# Mutating a minibinder against a DUF1579 domain-containing protein

The binder covers a stretch of β-strands and adjoining loops, where hydrophobic side chains lie among charged and polar ones. This surface belongs to a DUF1579 domain-containing protein from unclassified candidate division Zixibacteria, and the sequence may represent a single domain.

Target: MKKVPTAVLAFMLMAGTVQAQSSLLKFFEGEWEGTVKDFDAKGKEIQKLKARRVLRFVSPDTLRGTYQIFGPNLEGKPLQIEVIAAQKGFIYKQVGRVYSGNFKDKTFTFQGKDENEVEVKLSHYFMGEDMEYFTVEQTDPATKVKIIRLQGVFKLKKD

Starting binder, a helical design of 64 residues: MRELTDDEKRMAEFNKFFKKPSAVKRIAIVLGISESKARDFIKRVKSGDKKAILAMRVVMALLQ

A model of the two together, with the target as the first chain:
Amino acid sequence: MKKVPTAVLAFMLMAGTVQAQSSLLKFFEGEWEGTVKDFDAKGKEIQKLKARRVLRFVSPDTLRGTYQIFGPNLEGKPLQIEVIAAQKGFIYKQVGRVYSGNFKDKTFTFQGKDENEVEVKLSHYFMGEDMEYFTVEQTDPATKVKIIRLQGVFKLKKD
Amino acid sequence: MRELTDDEKRMAEFNKFFKKPSAVKRIAIVLGISESKARDFIKRVKSGDKKAILAMRVVMALLQ
Repeated sequence: MKKVPTAVLAFMLMAGTVQAQSSLLKFFEGEWEGTVKDFDAKGKEIQKLKARRVLRFVSPDTLRGTYQIFGPNLEGKPLQIEVIAAQKGFIYKQVGRVYSGNFKDKTFTFQGKDENEVEVKLSHYFMGEDMEYFTVEQTDPATKVKIIRLQGVFKLKKD
Repeated sequence: MRELTDDEKRMAEFNKFFKKPSAVKRIAIVLGISESKARDFIKRVKSGDKKAILAMRVVMALLQ
């Protein structure tokens, strides 16, 4: 058996990693409906909102769709989102923001910064075949204080 | 020096965002409204309109 050159082996390993990560995108696929709770800095619930997220494969490594939040004071509009499998994890795109993520223990975790340079962590924990727990966490770069701003529970809609 | 309330901290966060050149456009996109209506929305938030403040909390979360 001929030895595989190091560069070719590295390319093959990277290609295999993307394929394995692409299969994990299936957790996100579909139409998800649920509630999202908004919290103040001390953990008090300020409001409860409805949400809908729809994601469909547009290629083996890319989900595309919409995310929409509904409330009595918000005229919801579906916002474009994408989840992409990449060589070093996952990419989440929403309203011009791009987050880098990974998957571990049935949880996708995405990280990035918002318009005010506040560190943001999105967490999507999948439970069973049809449930998801979602959080948005902010970290002040100066104090490192972490605040949970949103929590959501989503259910997969069956066809 | 007294500690800021959560409402005061939120308003400071909103005002920092409102100073950005893209703020009106991005609010308009998230809310699905015109830029003129987005400017009116910002005025309502700054004036303390409780319904506008609740919506602005969601806008900030969606822009993250």

All structures and binding effects here are computed, not measured. Each variant is compared with the working design, the best so far, which is initially the starting binder. Mutations always refer to binder positions.

## Glutamine 64 to phenylalanine

Problem: Does mutating the binder's last residue, glutamine 64, to phenylalanine give a better or a worse predicted binder?

Solution: A better one, by prediction. Glutamine offers only a backbone hydrogen bond to the target's Tyr99. Phenylalanine keeps it and lays its ring against the target's Asp114 and Val120, probably burying more surface. The binder's Glu13 also gains a hydrogen bond to target Gln138. Phe64 joins the working design.

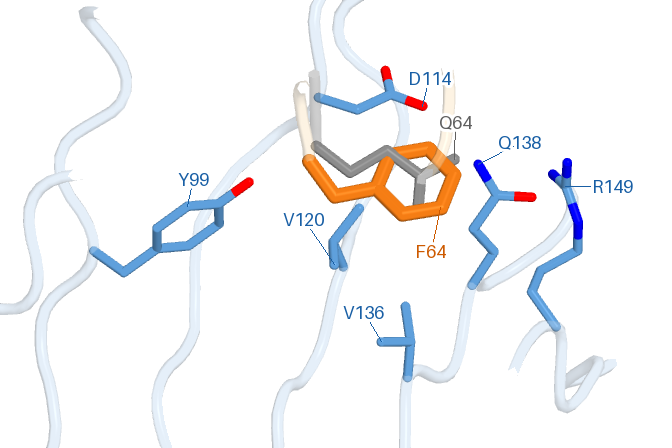
Glutamine 64 (gray) to phenylalanine (orange), with target residues in blue, including Tyr99, Asp114 and Val120. Throughout, dashed lines are the polar contacts of just the one model drawn; the text counts only contacts that most of the models share.

## Glutamate 13 to lysine

Problem: Does glutamate 13 to lysine, in helix 1, reduce predicted affinity?

Solution: Yes, computed affinity decreases. Although near the target's like-charged Asp114, glutamate forms a salt bridge with target Arg149 and hydrogen-bonds to Gln138. Lysine loses both and only grazes target Asn116. A positive charge plausibly fits poorly beside that arginine.

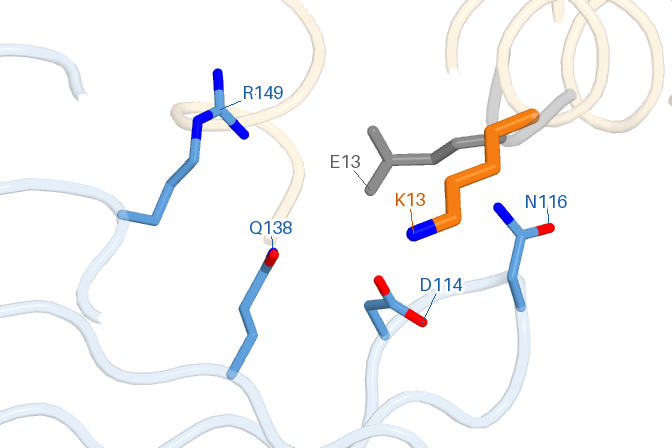
Glutamate 13 to lysine, with target Asp114, Asn116, Gln138 and Arg149.

## Lysine 20 to glycine

Problem: What is the predicted call on lysine 20 to glycine, in the loop after helix 1: keep, cut or indifferent?

Solution: Cut; modelled binding worsens. Lysine lies along the target's Glu115 and hydrogen-bonds to its backbone. Glycine, lacking a side chain, holds no lasting target contact and may also loosen the loop.

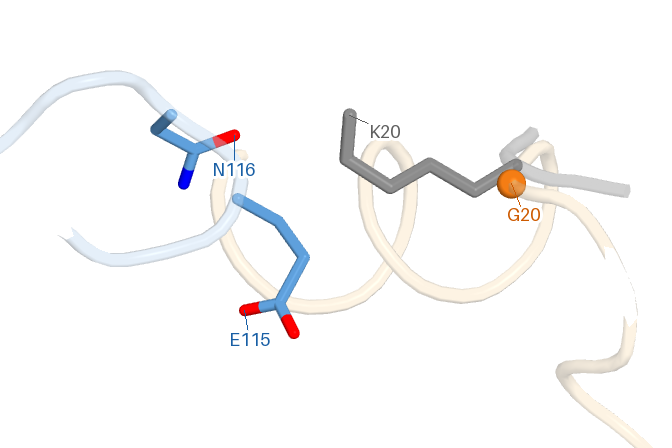
Lysine 20 to glycine, with target Glu115 and Asn116.

## Leucine 54 to valine

Problem: Is the binder expected to be better or worse with leucine 54 to valine, in helix 4?

Solution: Far worse, by prediction. Leucine rests against the target's Gln47 and Asn73, with a backbone hydrogen bond to Gln47. The variant cannot be placed reliably, so its contacts are unknown. Valine's shorter reach and lower helix propensity are possible causes.

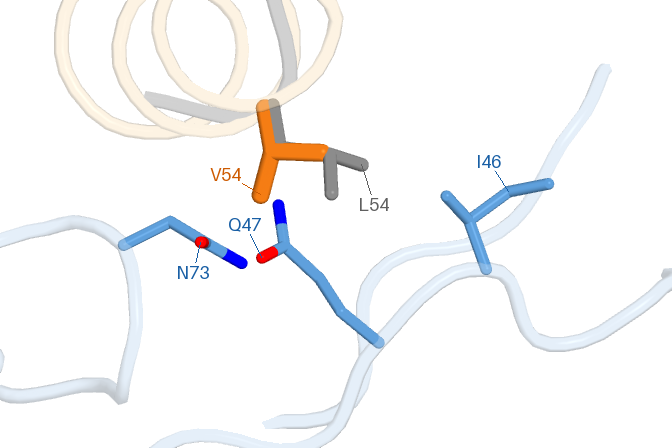
Leucine 54 to valine, overlaid on the earlier pose, with target Ile46, Gln47 and Asn73.

## Phenylalanine 64 to histidine

Problem: Does terminal phenylalanine 64 to histidine lower computed affinity?

Solution: Yes, predicted affinity falls. Histidine preserves phenylalanine's contacts and adds hydrogen bonds to the target's Asp114 and Gln138, while the binder's Glu13 loses its bond to Gln138. The new bonds may not repay the cost of removing water from a polar ring.

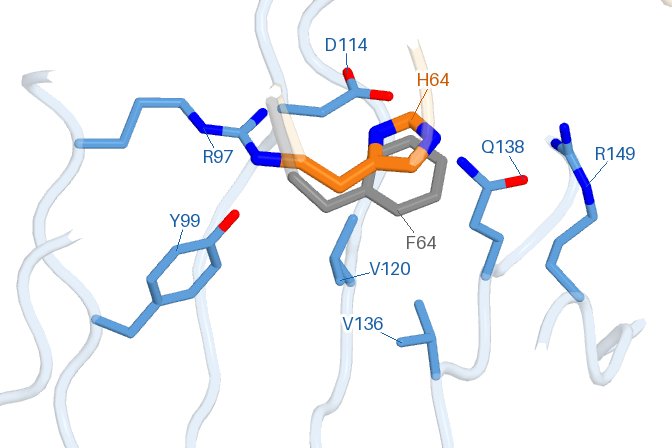
Phenylalanine 64 to histidine, with target Asp114, Val120 and Gln138.

## Lysine 20 to histidine

Problem: Do the predictions say keep, cut or indifferent for lysine 20 to histidine, in the loop?

Solution: Cut; computed binding weakens. Histidine still touches the target's Glu115 but loses the hydrogen bond to its backbone. Together with the glycine variant, this suggests that lysine's long reach and charged tip matter.

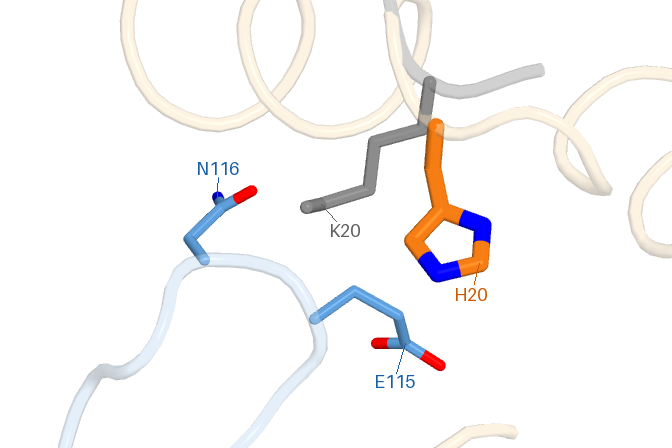
Lysine 20 to histidine, with target Glu115 and Asn116.

## Lysine 51 to tyrosine

Problem: Does lysine 51 to tyrosine, in helix 4, make a better or a worse modelled binder?

Solution: A far worse one, as modelled. Lysine leans on Asn73 in a target loop, whereas the tyrosine variant finds no dependable binding position. A rigid ring may be hard to accommodate where a flexible chain fits, though no contacts are available to confirm this.

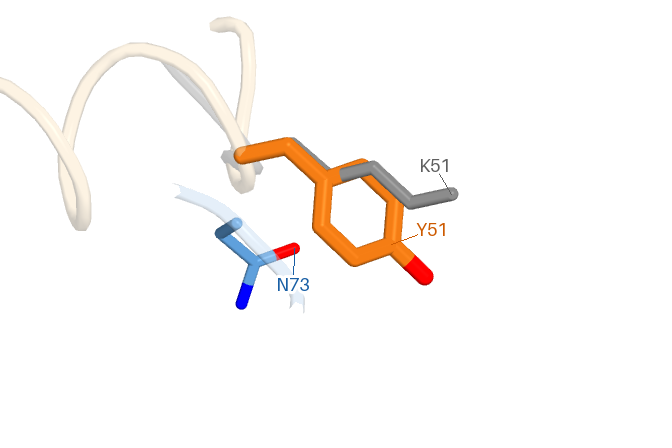
Lysine 51 to tyrosine, overlaid on the earlier pose, with target Asn73.

## Isoleucine 29 to phenylalanine

Problem: Does isoleucine 29 to phenylalanine, in helix 2, reduce expected affinity?

Solution: No, predicted affinity seems steady. Isoleucine just brushes the target's Lys77, Leu79 and Val95. The larger ring settles against Leu79 and Val95, but the binder's Arg26 loses close contact with target Glu115, perhaps offsetting the gain. Ile29 stays.

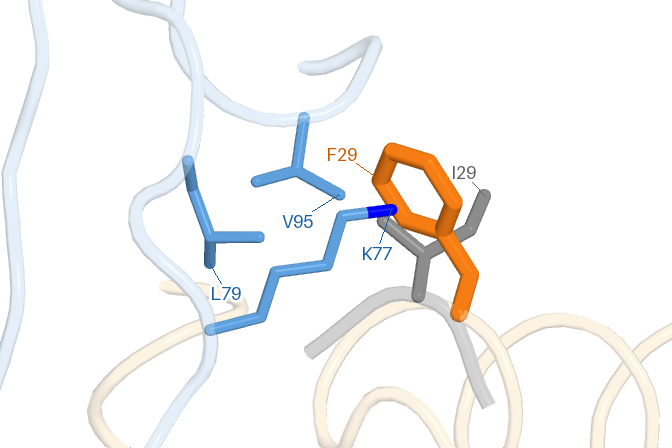
Isoleucine 29 to phenylalanine, with target Lys77, Leu79 and Val95.

## Glutamate 13 to histidine

Problem: What is the computed call on glutamate 13 to histidine, in helix 1: keep, cut or indifferent?

Solution: Indifferent; predicted binding is about flat. The pose shifts, and histidine trades glutamate's links to the target's Arg149 and Gln138 for a further hydrogen bond to Asn116 and contact with Val118 and Ile147. Unlike lysine, it seems to compensate for the lost salt bridge. Glu13 stays.

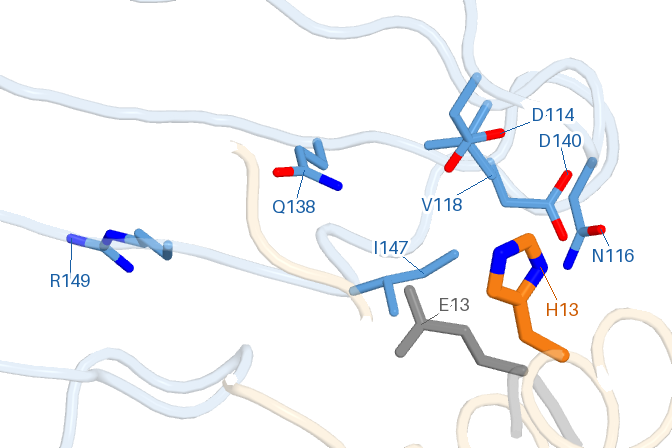
Glutamate 13 to histidine, with target Asn116, Val118, Ile147 and Arg149.

## Arginine 10 to lysine

Problem: Is arginine 10 to lysine, in helix 1, predicted to give a better or a worse binder?

Solution: A worse one, by computation. Arginine nestles against the target's Arg149 despite their shared charge, as flat guanidinium groups can. Lysine keeps the like charge nearby without the snug contact, probably a poor exchange.

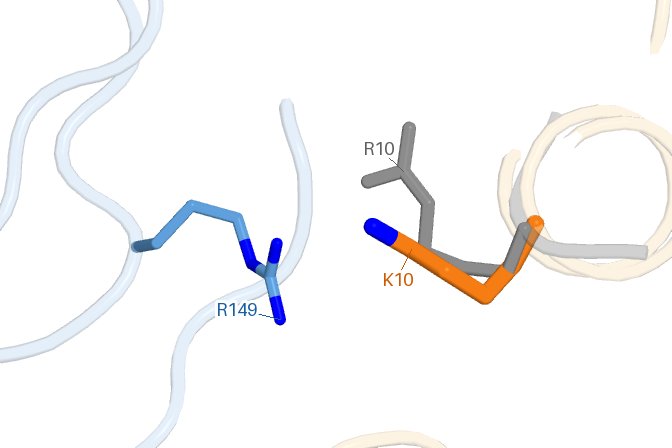
Arginine 10 to lysine, with target Arg149.

## Arginine 26 to aspartate

Problem: Does arginine 26 to aspartate, in helix 2, reduce modelled affinity?

Solution: Yes, predicted affinity drops. Arginine forms a salt bridge with the target's Glu115 and hydrogen-bonds to the backbone of Val95. Aspartate loses both and brings a negative charge near Glu115, likely turning attraction into repulsion.

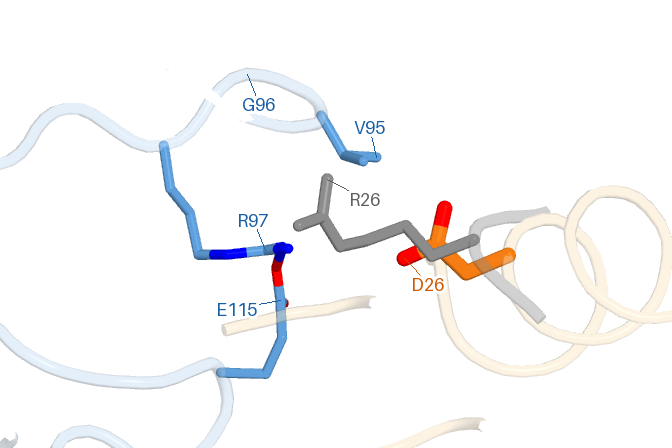
Arginine 26 to aspartate, with target Val95 and Glu115.

## Alanine 61 to leucine

Problem: On predicted binding, is alanine 61 to leucine, in helix 4, a keep, a cut or indifferent?

Solution: Indifferent; modelled binding hardly moves. Alanine already touches the target's Leu150, and leucine extends the contact to Arg149. There appears to be room for extra bulk but little reward. Ala61 stays.

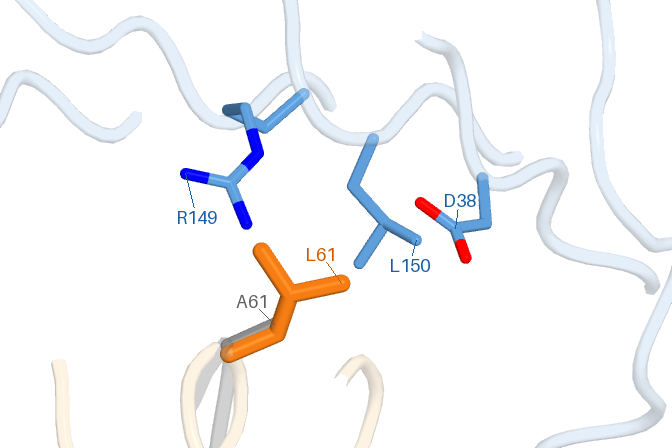
Alanine 61 to leucine, with target Arg149 and Leu150.

## Phenylalanine 64 to tyrosine

Problem: Does terminal phenylalanine 64 to tyrosine yield a better or a worse predicted binder?

Solution: A worse one, as computed. Tyrosine keeps the target's Tyr99 and Asp114 as partners, gives up Val120's exclusive company for a wider patch that adds Val136, Gln138, Arg149 and Leu150, yet makes no new hydrogen bond of its own. As with histidine, burying a polar group may cost more than the broader contact returns.

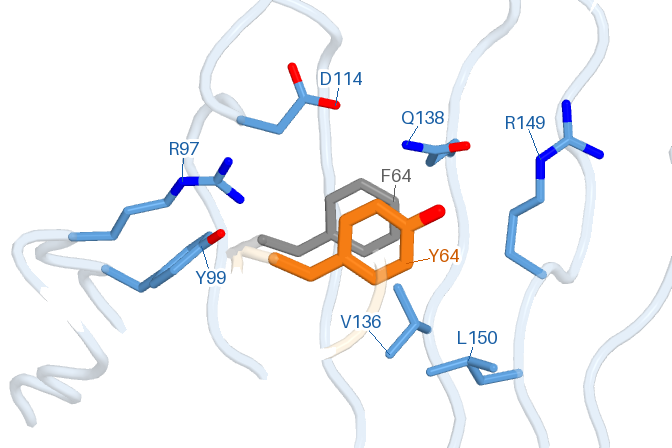
Phenylalanine 64 to tyrosine, with target Val136, Gln138, Arg149 and Leu150.

## Leucine 31 to isoleucine

Problem: Does leucine 31 to isoleucine, in helix 2, reduce predicted affinity?

Solution: No, computed affinity increases. In the working design, leucine only skims the target loop at Leu74, Glu75 and Lys77, whereas isoleucine sits against Leu74. The binder's Val59 now meets Leu74 too, and its Arg57 and Ala61 gain contacts with target Arg149. The different branching may help both helices seat. Ile31 joins Phe64 in the working design.

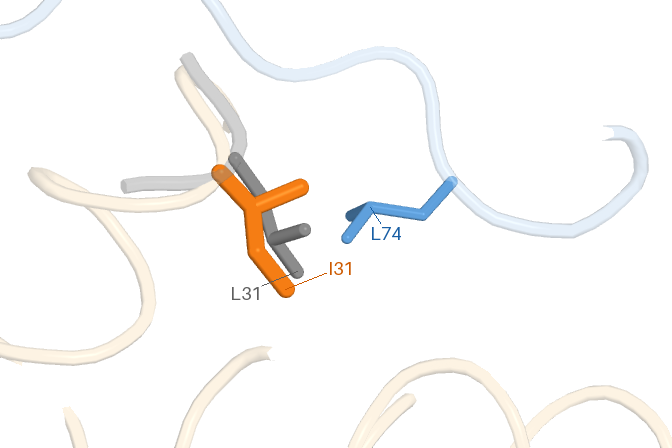
Leucine 31 to isoleucine, with target Leu74.

## Aspartate 6 to glutamate

Problem: What is the modelled verdict on aspartate 6 to glutamate, in helix 1: keep, cut or indifferent?

Solution: Cut; predicted binding worsens. Both residues touch the target's Asp40 and hydrogen-bond to the backbone of Ala41. The longer glutamate, however, brings its charge close to Asp40, and the binder's Arg10 loses its close fit with target Arg149. Repulsion and a disturbed fit may both contribute.

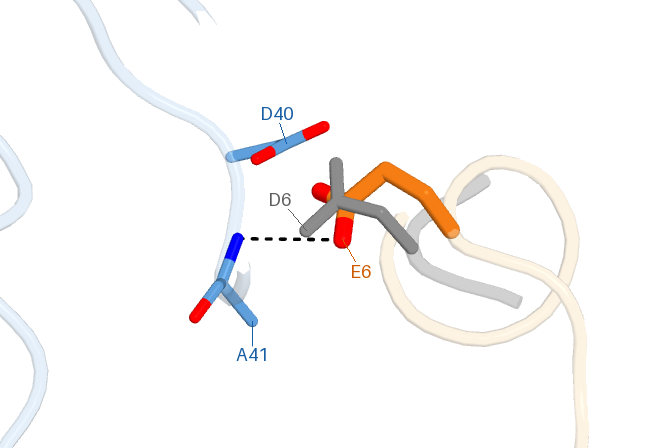
Aspartate 6 to glutamate, with target Asp40 and Ala41.

## Aspartate 6 to asparagine

Problem: Is the binder predicted to be better or worse with aspartate 6 to asparagine, in helix 1?

Solution: Far worse, according to the prediction. Asparagine hydrogen-bonds to the target's Asp40 and touches Lys42 but loses the bond to Ala41's backbone. Given the glutamate result, this loop seems to prefer both aspartate's charge and its short length.

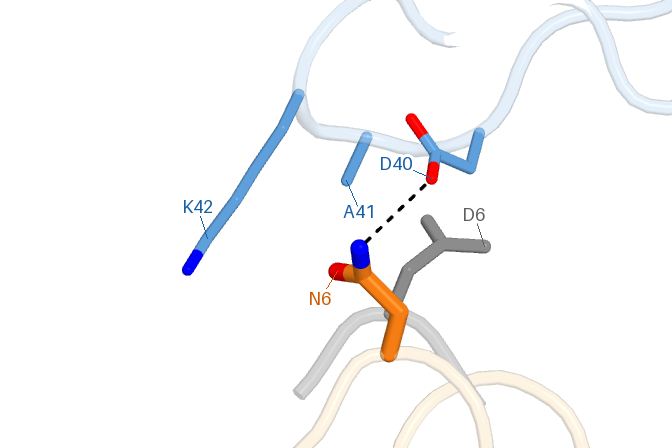
Aspartate 6 to asparagine, with target Asp40, Ala41 and Lys42.

## Leucine 54 to serine

Problem: Does leucine 54 to serine, in helix 4, lower expected affinity?

Solution: Yes, predicted affinity falls sharply. Serine gives up leucine's hold on the target's Gln47 and makes only glancing contact with Pro72 and Asn73. As with valine, the side chain is probably too short to span the gap between target strand and loop.

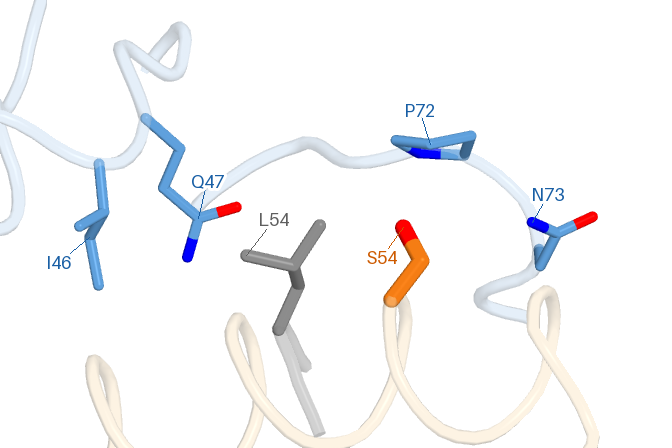
Leucine 54 to serine, with target Gln47, Pro72 and Asn73.

## Lysine 51 to isoleucine

Problem: Going by the predictions, is lysine 51 to isoleucine, in helix 4, a keep, a cut or indifferent?

Solution: Cut; modelled binding declines. Isoleucine scarcely reaches the target's Asn73, on which lysine rests, and the binder's Leu62 loses contact with target Phe134 and Leu150. Taken with tyrosine, this suggests that the polar loop prefers a long, flexible partner.

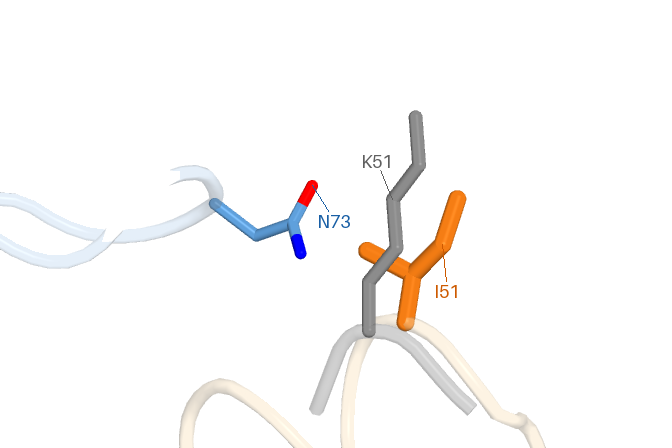
Lysine 51 to isoleucine, with target Asn73.

## Leucine 63 to histidine

Problem: Does leucine 63 to histidine, in the binder's tail, make a better or a worse computed binder?

Solution: A worse one, by prediction. Leucine lightly brushes the target's Gln94, Val95 and Arg97. Histidine hydrogen-bonds to Arg97 and Tyr99 and reaches Val120, Leu122 and Val136. These gains do not explain the result, though losses elsewhere might: the binder's Lys20, Val59 and Leu62 each give up a target contact.

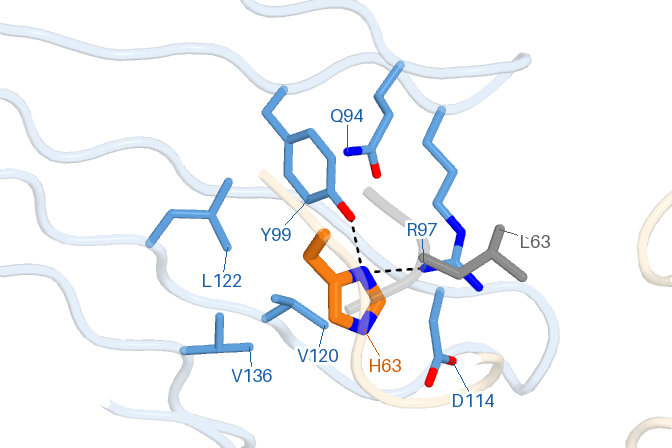
Leucine 63 to histidine, with the earlier binder overlaid on the new pose and target Arg97, Tyr99, Val120 and Leu122.

## The resulting design

The best design overall carries glutamine 64 to phenylalanine and leucine 31 to isoleucine. It is predicted to bind far better than the starting binder, and its interface is modelled with confidence.

Final binder: MRELTDDEKRMAEFNKFFKKPSAVKRIAIVIGISESKARDFIKRVKSGDKKAILAMRVVMALLF

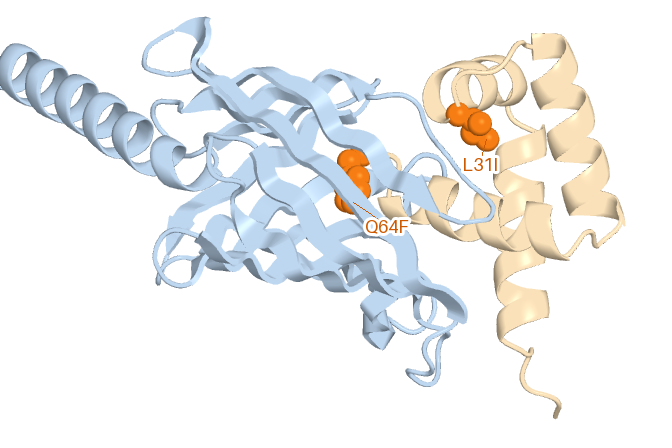
The whole final complex, with the target pale blue, the binder pale orange and the mutated side chains as orange spheres.

## What this target wants from a binder

The predictions favor hydrophobic side chains of particular shapes: phenylalanine at binder position 64, isoleucine at 31 against target Leu74, and leucine at 54 between target Gln47 and Asn73. In helix 4, the binder's Val58 and Leu62 cover hydrophobic strand residues and Arg57 pairs with target Asp38, although these positions are untested.

Around that core, they favor aspartate at binder position 6 for the backbone of target Ala41, arginine at 10 against target Arg149, lysine at 20 and arginine at 26 for target Glu115, and lysine at 51 beside target Asn73. Binder position 13 accepts glutamate or histidine, while 29 and 61 tolerate extra bulk without predicted gain.

They disfavor charge reversals at binder positions 13 and 26 and polar rings at 63 and 64. The largest predicted losses come from shortening 54, placing tyrosine at 51 or putting asparagine at 6. Added contacts alone are a poor guide, so each mutation is best judged across the whole interface.